# Designing a nanobody against a GIY-YIG nuclease family protein

The target is a GIY-YIG nuclease family protein from Boletales, possibly a single domain of it.

Target sequence: MSSPVPYATALTPVQVPLGHFPIEVVQFWRGERAPGQPFPPHWAIFVRTAGSLGNYYHVLGNVDTFRVAIERNFQQTNGGAWRGTHTVGYVAPHHLAALESALYHVPVVRYDPSWNTQRWVHEAIRTLRSLNFFIHPEVTTARLQTQMACLLEAWENGEI

Starting nanobody, numbered sequentially along the chain: QVQLQESGGGLEQAGDSLRLSCAASGLTVDLYDMGWFRQAPGKEREFVAYISAILGRTYYTNSVKGRFTISRDNAKNTVYLQMNSLKPEDTAVYYCARDRGNIESTSAEDYDYWGQGTQVTVSS

Predicted complex (target, then binder):
Amino acid sequence: MSSPVPYATALTPVQVPLGHFPIEVVQFWRGERAPGQPFPPHWAIFVRTAGSLGNYYHVLGNVDTFRVAIERNFQQTNGGAWRGTHTVGYVAPHHLAALESALYHVPVVRYDPSWNTQRWVHEAIRTLRSLNFFIHPEVTTARLQTQMACLLEAWENGEI
Amino acid sequence: QVQLQESGGGLEQAGDSLRLSCAASGLTVDLYDMGWFRQAPGKEREFVAYISAILGRTYYTNSVKGRFTISRDNAKNTVYLQMNSLKPEDTAVYYCARDRGNIESTSAEDYDYWGQGTQVTVSS
């Protein structure tokens, strides 16, 4: 048995020590190229600071204008465009500023139609791991990609 | 069928406030970037504001910053434009629009559904 939830998973959520902030990957409906042709979901990193409150770190814009954005003190809700959340690691509160600085400087790529916000999140996770922030060792690019696809399917089936 | 219907336009005096509504059917307003554009007589349609699908971020053209506020009520499937400190140069037909691609665009050609518009007239 790999999960206590009623849907398929590729990773288990990280157990977060008392007093630490979870580092989460959150995905959102991004719209569609044409009716019935959705874009891949938008991904963001969310650092949960209190209950449903936390900070989003992600890339906004489009292929011509992509930029890193930090959105502080937002509620994470399961409504609207939300399509699933997975906890990948954690950070001590006194290290949050260093984490934010690291994420702000993860490069964005413009003018490349194959690049998207999911690619940024994968690079962001590699950067955090390389700087010794805790990211669970099982969170590889392939497994995270599969886990987020499982969450999207679970959302589509009404399981989350 | 997708439909956007603006309401709330009218004749106002400079300095007054007015709230426009854009009721949507056939689409869910919080899944798409939603925008307000305006068109004065003899001029091209110009961007006013958008509210993004992701996190509800807002953006405004410079001439309305600090005076206009875009918002949405997801329960009513409605987008609003609160217009404070109105000026005669705000006189225009105001249009609500949807951007299916969620690309945070200020260009009218990126919006694929449009309302019929509501007239706002501001006298001195």

Nothing here is measured: every structure and every effect on binding is a computed prediction.

## Y32T+I54S+L55I

Does Y32T+I54S+L55I weaken or strengthen predicted binding? It weakens it, so the starting design stays.

In the binder's CDR1, Tyr32 rests against target Trp29, whereas threonine makes no lasting contact. In CDR2, Ser54 still reaches target Phe28 but gives up His42, while Ile55 keeps all of leucine's partners. The nanobody shifts, and its Leu31 also loses target Trp29. Shrinking the side chains at 32 and 54 probably costs useful packing.

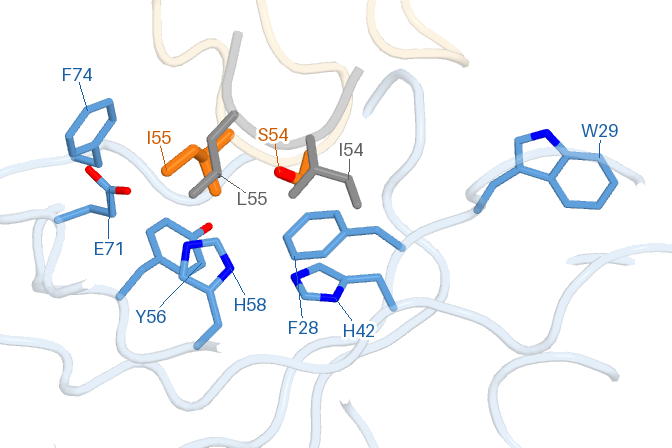
L55I and I54S near target Phe28, His42, Tyr56 and Phe74, with old side chains gray, new ones orange and target residues blue. Each close-up shows one of several predicted models, with close polar atoms joined by dashes; the description keeps to bonds found in a majority of the models.

## D30Q+Y32R+N102W

Can D30Q+Y32R+N102W be expected to benefit binding? No, it is predicted to be highly detrimental and is dropped.

Binder Asp30 only grazes the target, but Tyr32 lies against target Trp29, and Asn102 in CDR3 hydrogen-bonds to the backbone of target Arg30. The variant cannot be placed reliably, so we cannot tell which substitution is responsible.

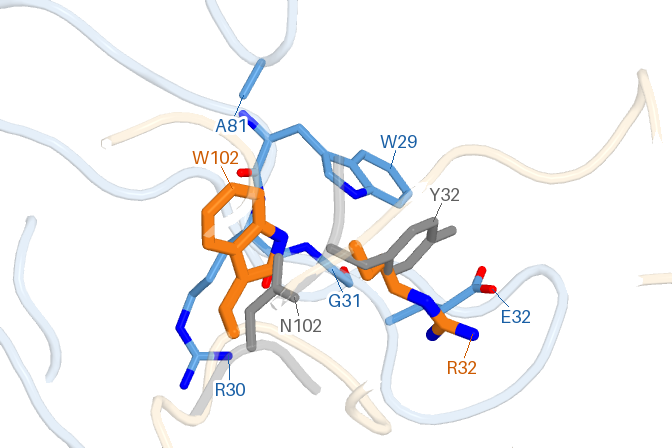
N102W and Y32R, overlaid on the earlier pose, near target Trp29, Arg30 and Glu32.

## L31F+R100G+G101L

What happens to predicted binding with L31F+R100G+G101L? It gets much weaker, and the starting design stands.

Binder Leu31 fits against target Trp29, Gly80 and Ala81, while binder Arg100 pairs backbones with target Glu32. No dependable pose emerges for the variant. Added bulk at 31 or 101 may crowd these target loops, though that is only an inference.

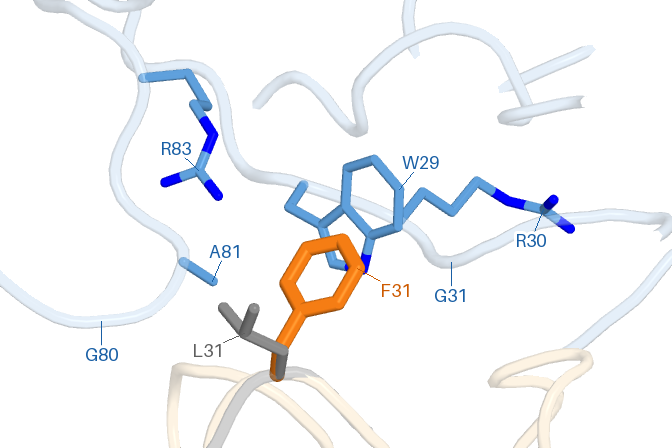
L31F beside target Trp29, Gly80 and Ala81.

## I103F+E104S

Is I103F+E104S predicted to weaken or strengthen binding? It strengthens it, making this the best design so far.

In CDR3, Ile103 contacts only target Asn62. Phenylalanine spreads across target Arg30, Phe39, Gly61 and Asn62, and forms a backbone hydrogen bond with Gly61. Binder Asp110 also gains a hydrogen bond to target Asn62. Ser104 gives up glutamate's salt bridge to target Arg67, so the broad aromatic ring plausibly outweighs that loss, although neither substitution is tested alone.

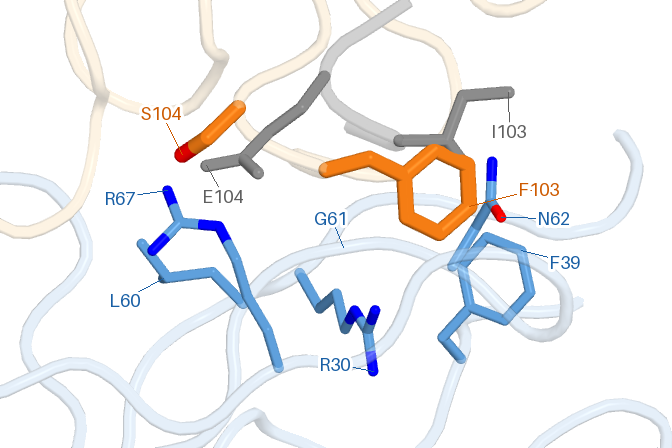
I103F and E104S with target Arg30, Phe39, Gly61, Asn62 and Arg67.

## D30S+L55R+F103M

Can D30S+L55R+F103M be regarded as beneficial in the model? No, predicted binding suffers greatly, and the design is set aside.

Binder Arg55 still lies against target Tyr56 and Phe74 and adds a salt bridge to Glu71. However, Met103 retreats to target Asn62 alone, Ser30 holds nothing steadily, and the pose moves. The new charge pair apparently cannot make up for the packing lost with the ring.

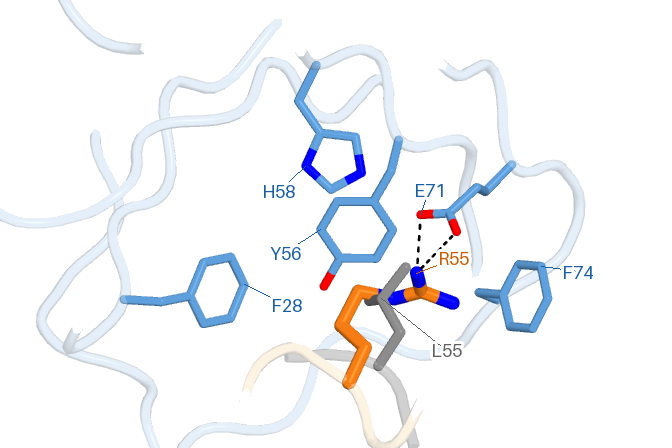
L55R among target Tyr56, Glu71 and Phe74.

## L31S+R57I+R100K

What does the model predict for L31S+R57I+R100K? Binding gets far weaker, so none of these is kept.

Ile57 in CDR2 still touches target Glu71 and Phe74 but cannot form arginine's salt bridge to Glu71. Binder Ser31 merely brushes target Gly80 and Ala81, where leucine packs, and Lys100 is as peripheral as arginine. Binder Phe103 also loses its backbone bond to target Gly61. These lost contacts probably add up.

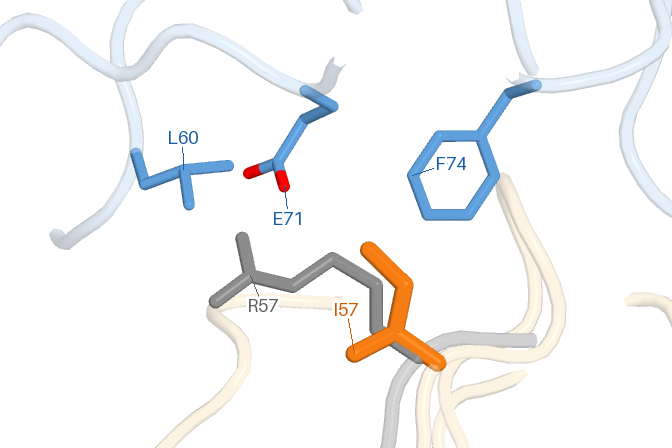
R57I beside target Leu60, Glu71 and Phe74.

## L31T+N102A

Does L31T+N102A weaken or strengthen modelled binding? It weakens it sharply, leaving I103F+E104S as the best design so far.

Binder Thr31 keeps target Gly80 but lets go of Ala81. Binder Ala102 cannot make the hydrogen bond that asparagine now offers to the backbone of target Trp29. Binder Phe103 and Asp110 also lose their bonds to target Gly61 and Asn62, suggesting that in this setting the pair loosens CDR3.

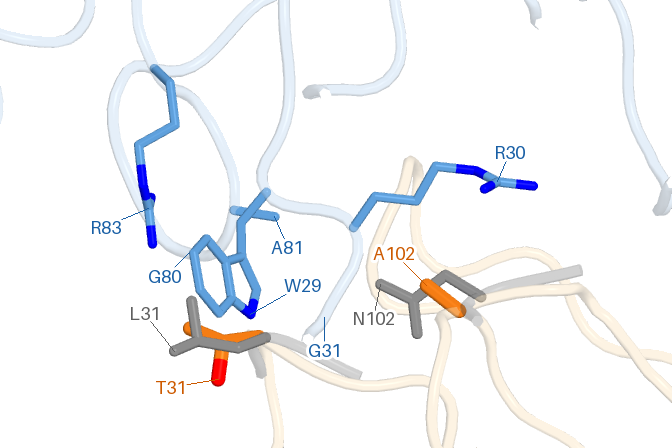
L31T and N102A near target Trp29, Arg30, Gly80 and Ala81.

## L31P+R100G+F103L

Is L31P+R100G+F103L likely to help the nanobody engage its target? No, it is predicted to do great harm and is discarded.

Binder Arg100 hardly meets the target by now, but Leu31 and Phe103 both pack against it. Proline constrains the CDR1 backbone, and leucine lacks the flat ring at 103. Either could matter, but the modelled complex is too uncertain to say.

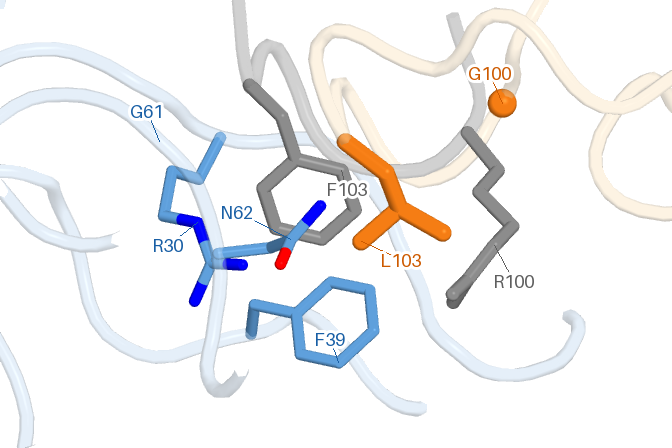
F103L and R100G near target Arg30, Phe39, Gly61 and Asn62.

## D30Y+L31I+G101N

What happens to computed binding if we go with D30Y+L31I+G101N? It falls steeply, and the design is not kept.

Binder Tyr30 gains packing on target Gly80, and Ile31 moves from target Gly80 and Ala81 to Trp29. Binder Asn101 keeps glycine's backbone bond to target Arg30 while reaching Glu32 and Phe39. Yet binder Phe103 and Asp110 again lose their bonds to target Gly61 and Asn62. That loop may matter more than the added contacts.

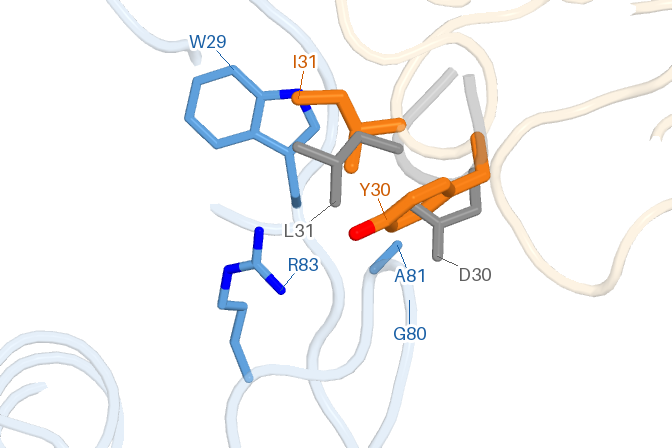
L31I and D30Y beside target Trp29, Gly80 and Ala81.

## Y32F+R100Y+G101E

Should we expect Y32F+R100Y+G101E to weaken or strengthen binding? The prediction is much weaker binding, so nothing carries forward.

Phenylalanine removes the hydroxyl from binder Tyr32, which now hydrogen-bonds to target Trp29. Glutamate adds bulk and charge where binder Gly101 approaches the backbone of target Arg30, and tyrosine replaces the loosely engaged Arg100. With no trustworthy pose, the cause remains open.

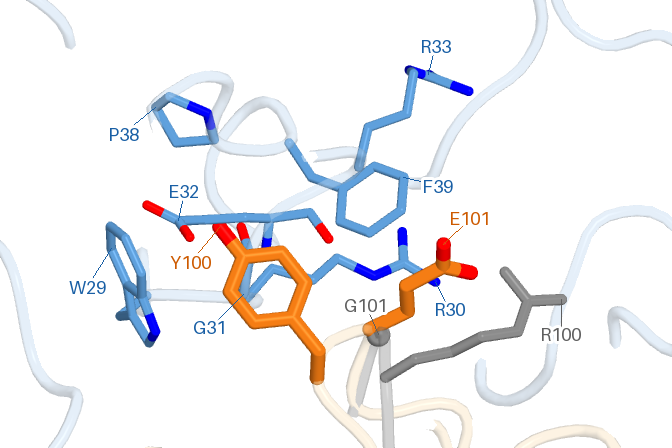
R100Y and G101E, overlaid on the earlier pose, near target Arg30, Glu32 and Phe39.

## D30G+L31F+R57T+R100S

Can D30G+L31F+R57T+R100S be regarded as beneficial? No, the model finds it strongly detrimental, and it is dropped.

Binder Asp30 and Arg100 make only glancing contact beforehand. Thr57, however, cannot keep the salt bridge to target Glu71, and Phe31 brings a large ring to the site beside target Gly80. Both are plausible liabilities, but the variant has no reliable placement to check.

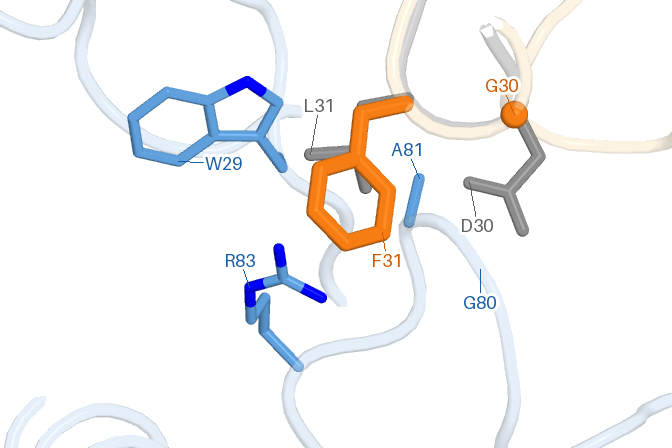
L31F and D30G near target Trp29, Gly80 and Ala81.

## L31T+A53R+L55I+N102A

What happens to predicted binding with L31T+A53R+L55I+N102A? It improves, and this becomes the best design so far.

Ala53 in CDR2 has no steady partner, whereas arginine hydrogen-bonds to the backbone of target Trp29 and Arg30 and lies against Ala81. Binder Ile55 retains target Tyr56, Glu71 and Phe74, and Thr31 keeps Gly80. Binder Asp30 gains a backbone bond with target Ala81, although Phe103 loses some packing.

Since L31T+N102A fares badly alone, A53R and L55I together make the difference. Binder Arg53 may take over the hold on the target backbone that Ala102 gives up.

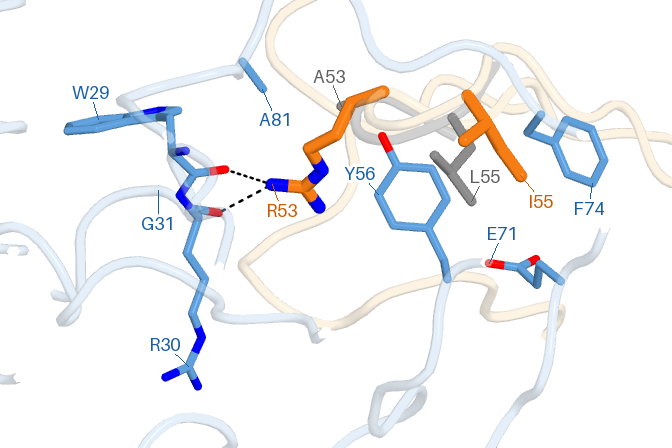
L55I and A53R with target Trp29, Arg30, Tyr56, Phe74 and Ala81.

## T28S+T31V+R53V+S104D

Does T28S+T31V+R53V+S104D weaken or strengthen predicted binding? It weakens it greatly, so the previous design stays.

Binder position 28 has no steady contact either way. Val31 adds packing on target Trp29, and Asp104 forms a salt bridge with target Arg67. But binder Val53 is short and has no side-chain hydrogen-bond donor, so arginine's bonds to the target backbone vanish. That is the likeliest cost.

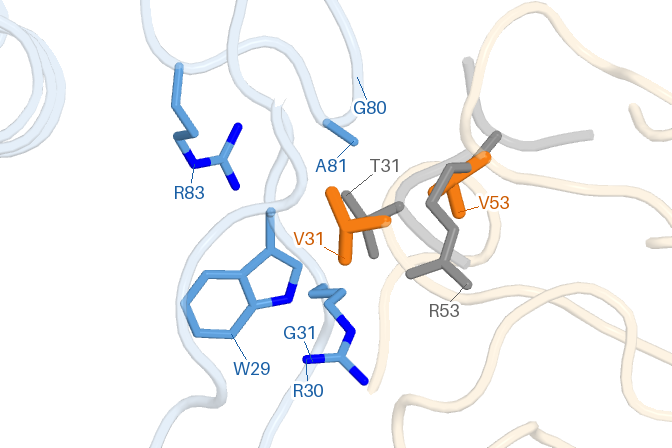
T31V and R53V near target Trp29, Arg30, Gly80 and Ala81.

## S52D+D99A+R100G

Can S52D+D99A+R100G be expected to benefit binding? Yes, it is predicted to help and becomes the best design so far.

The contacts explain little. Binder Asp52 sits near the like-charged target Glu71, position 99 has no steady partner before or after, and Gly100 only skims target Arg30. Elsewhere, binder Phe103 gains target Phe28, while Arg53 loses its bond to target Arg30. CDR3 may settle differently. R100G also appears in two much poorer designs, so its company evidently matters.

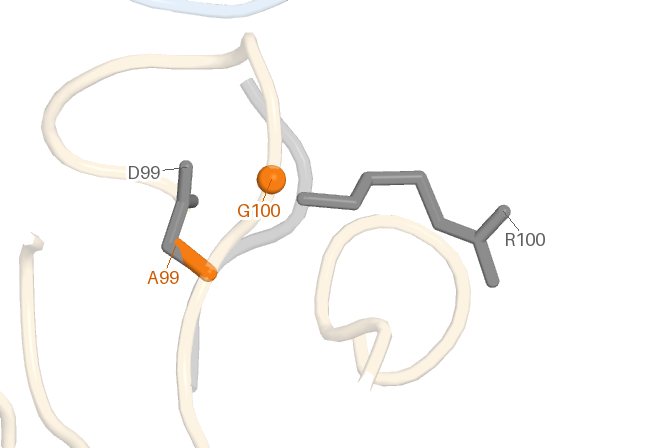
R100G and D99A, with no target residue close enough to be drawn.

## R53V+F103M+S104D

What does the model expect from R53V+F103M+S104D? Binding gets weaker, and the substitutions are not kept.

Binder Val53 touches target Ala81 but loses the bond to Trp29's backbone. Binder Met103 retains target His42 and Gly61 while giving up Phe28 and Arg30. A salt bridge from binder Asp104 to target Arg67 replaces serine's backbone bond there, and again seems insufficient compensation.

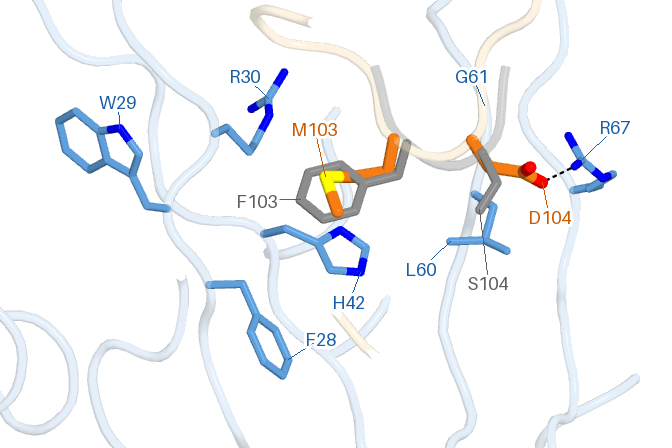
F103M and S104D with target Phe28, Arg30, His42, Leu60 and Arg67.

## T31A+I55M

Does T31A+I55M weaken or strengthen predicted binding? Neither; it holds about steady, and the best design so far is unchanged.

Binder Ala31 meets target Gly80 as threonine does, and Met55 covers target Tyr56, Glu71 and Phe74 as isoleucine does. Both positions appear to tolerate these modest changes.

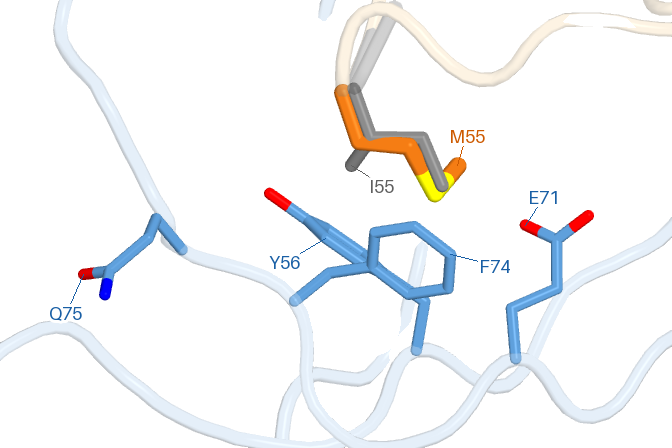
I55M beside target Tyr56, Glu71 and Phe74.

## What this target wants from a binder

The best design overall combines I103F+E104S, L31T+A53R+L55I+N102A and S52D+D99A+R100G. It has a confidently modelled interface and is predicted to bind far better than the start.

Final sequence: QVQLQESGGGLEQAGDSLRLSCAASGLTVDTYDMGWFRQAPGKEREFVAYIDRIIGRTYYTNSVKGRFTISRDNAKNTVYLQMNSLKPEDTAVYYCARAGGAFSSTSAEDYDYWGQGTQVTVSS

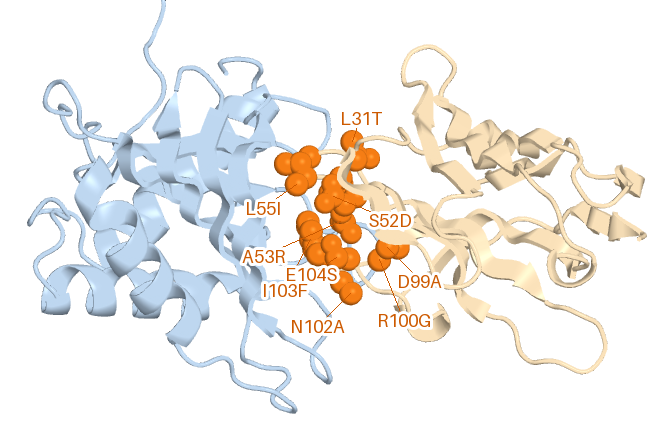
The final complex, with the target pale blue, the binder pale orange and side chains that differ from the start as orange spheres.

Because substitutions always come in groups, the preferences at single positions are inferences. In CDR3, the predictions favor an aromatic ring at 103, covering target Phe28, Arg30 and His42 while its backbone pairs with Gly61. They also favor keeping binder Gly101 against target Arg30 and binder Asp110 bonded to target Asn62. Serine suffices at 104.

In CDR2, they favor a long hydrogen-bond donor, arginine, at 53 for the backbone of target Trp29, and arginine at 57 opposite target Glu71. Hydrophobic side chains at 54 and 55 suit the strand surface formed by target Phe28, Tyr56 and Phe74. In CDR1, they favor tyrosine at 32 against target Trp29 and, once binder Arg53 is present, threonine or alanine at 31 beside target Gly80.

The predictions argue against phenylalanine at 31, larger residues at 101, and aliphatic replacements for the binder's Arg53, Arg57 or Phe103. They also discourage trading packing or backbone hydrogen bonds for an extra salt bridge.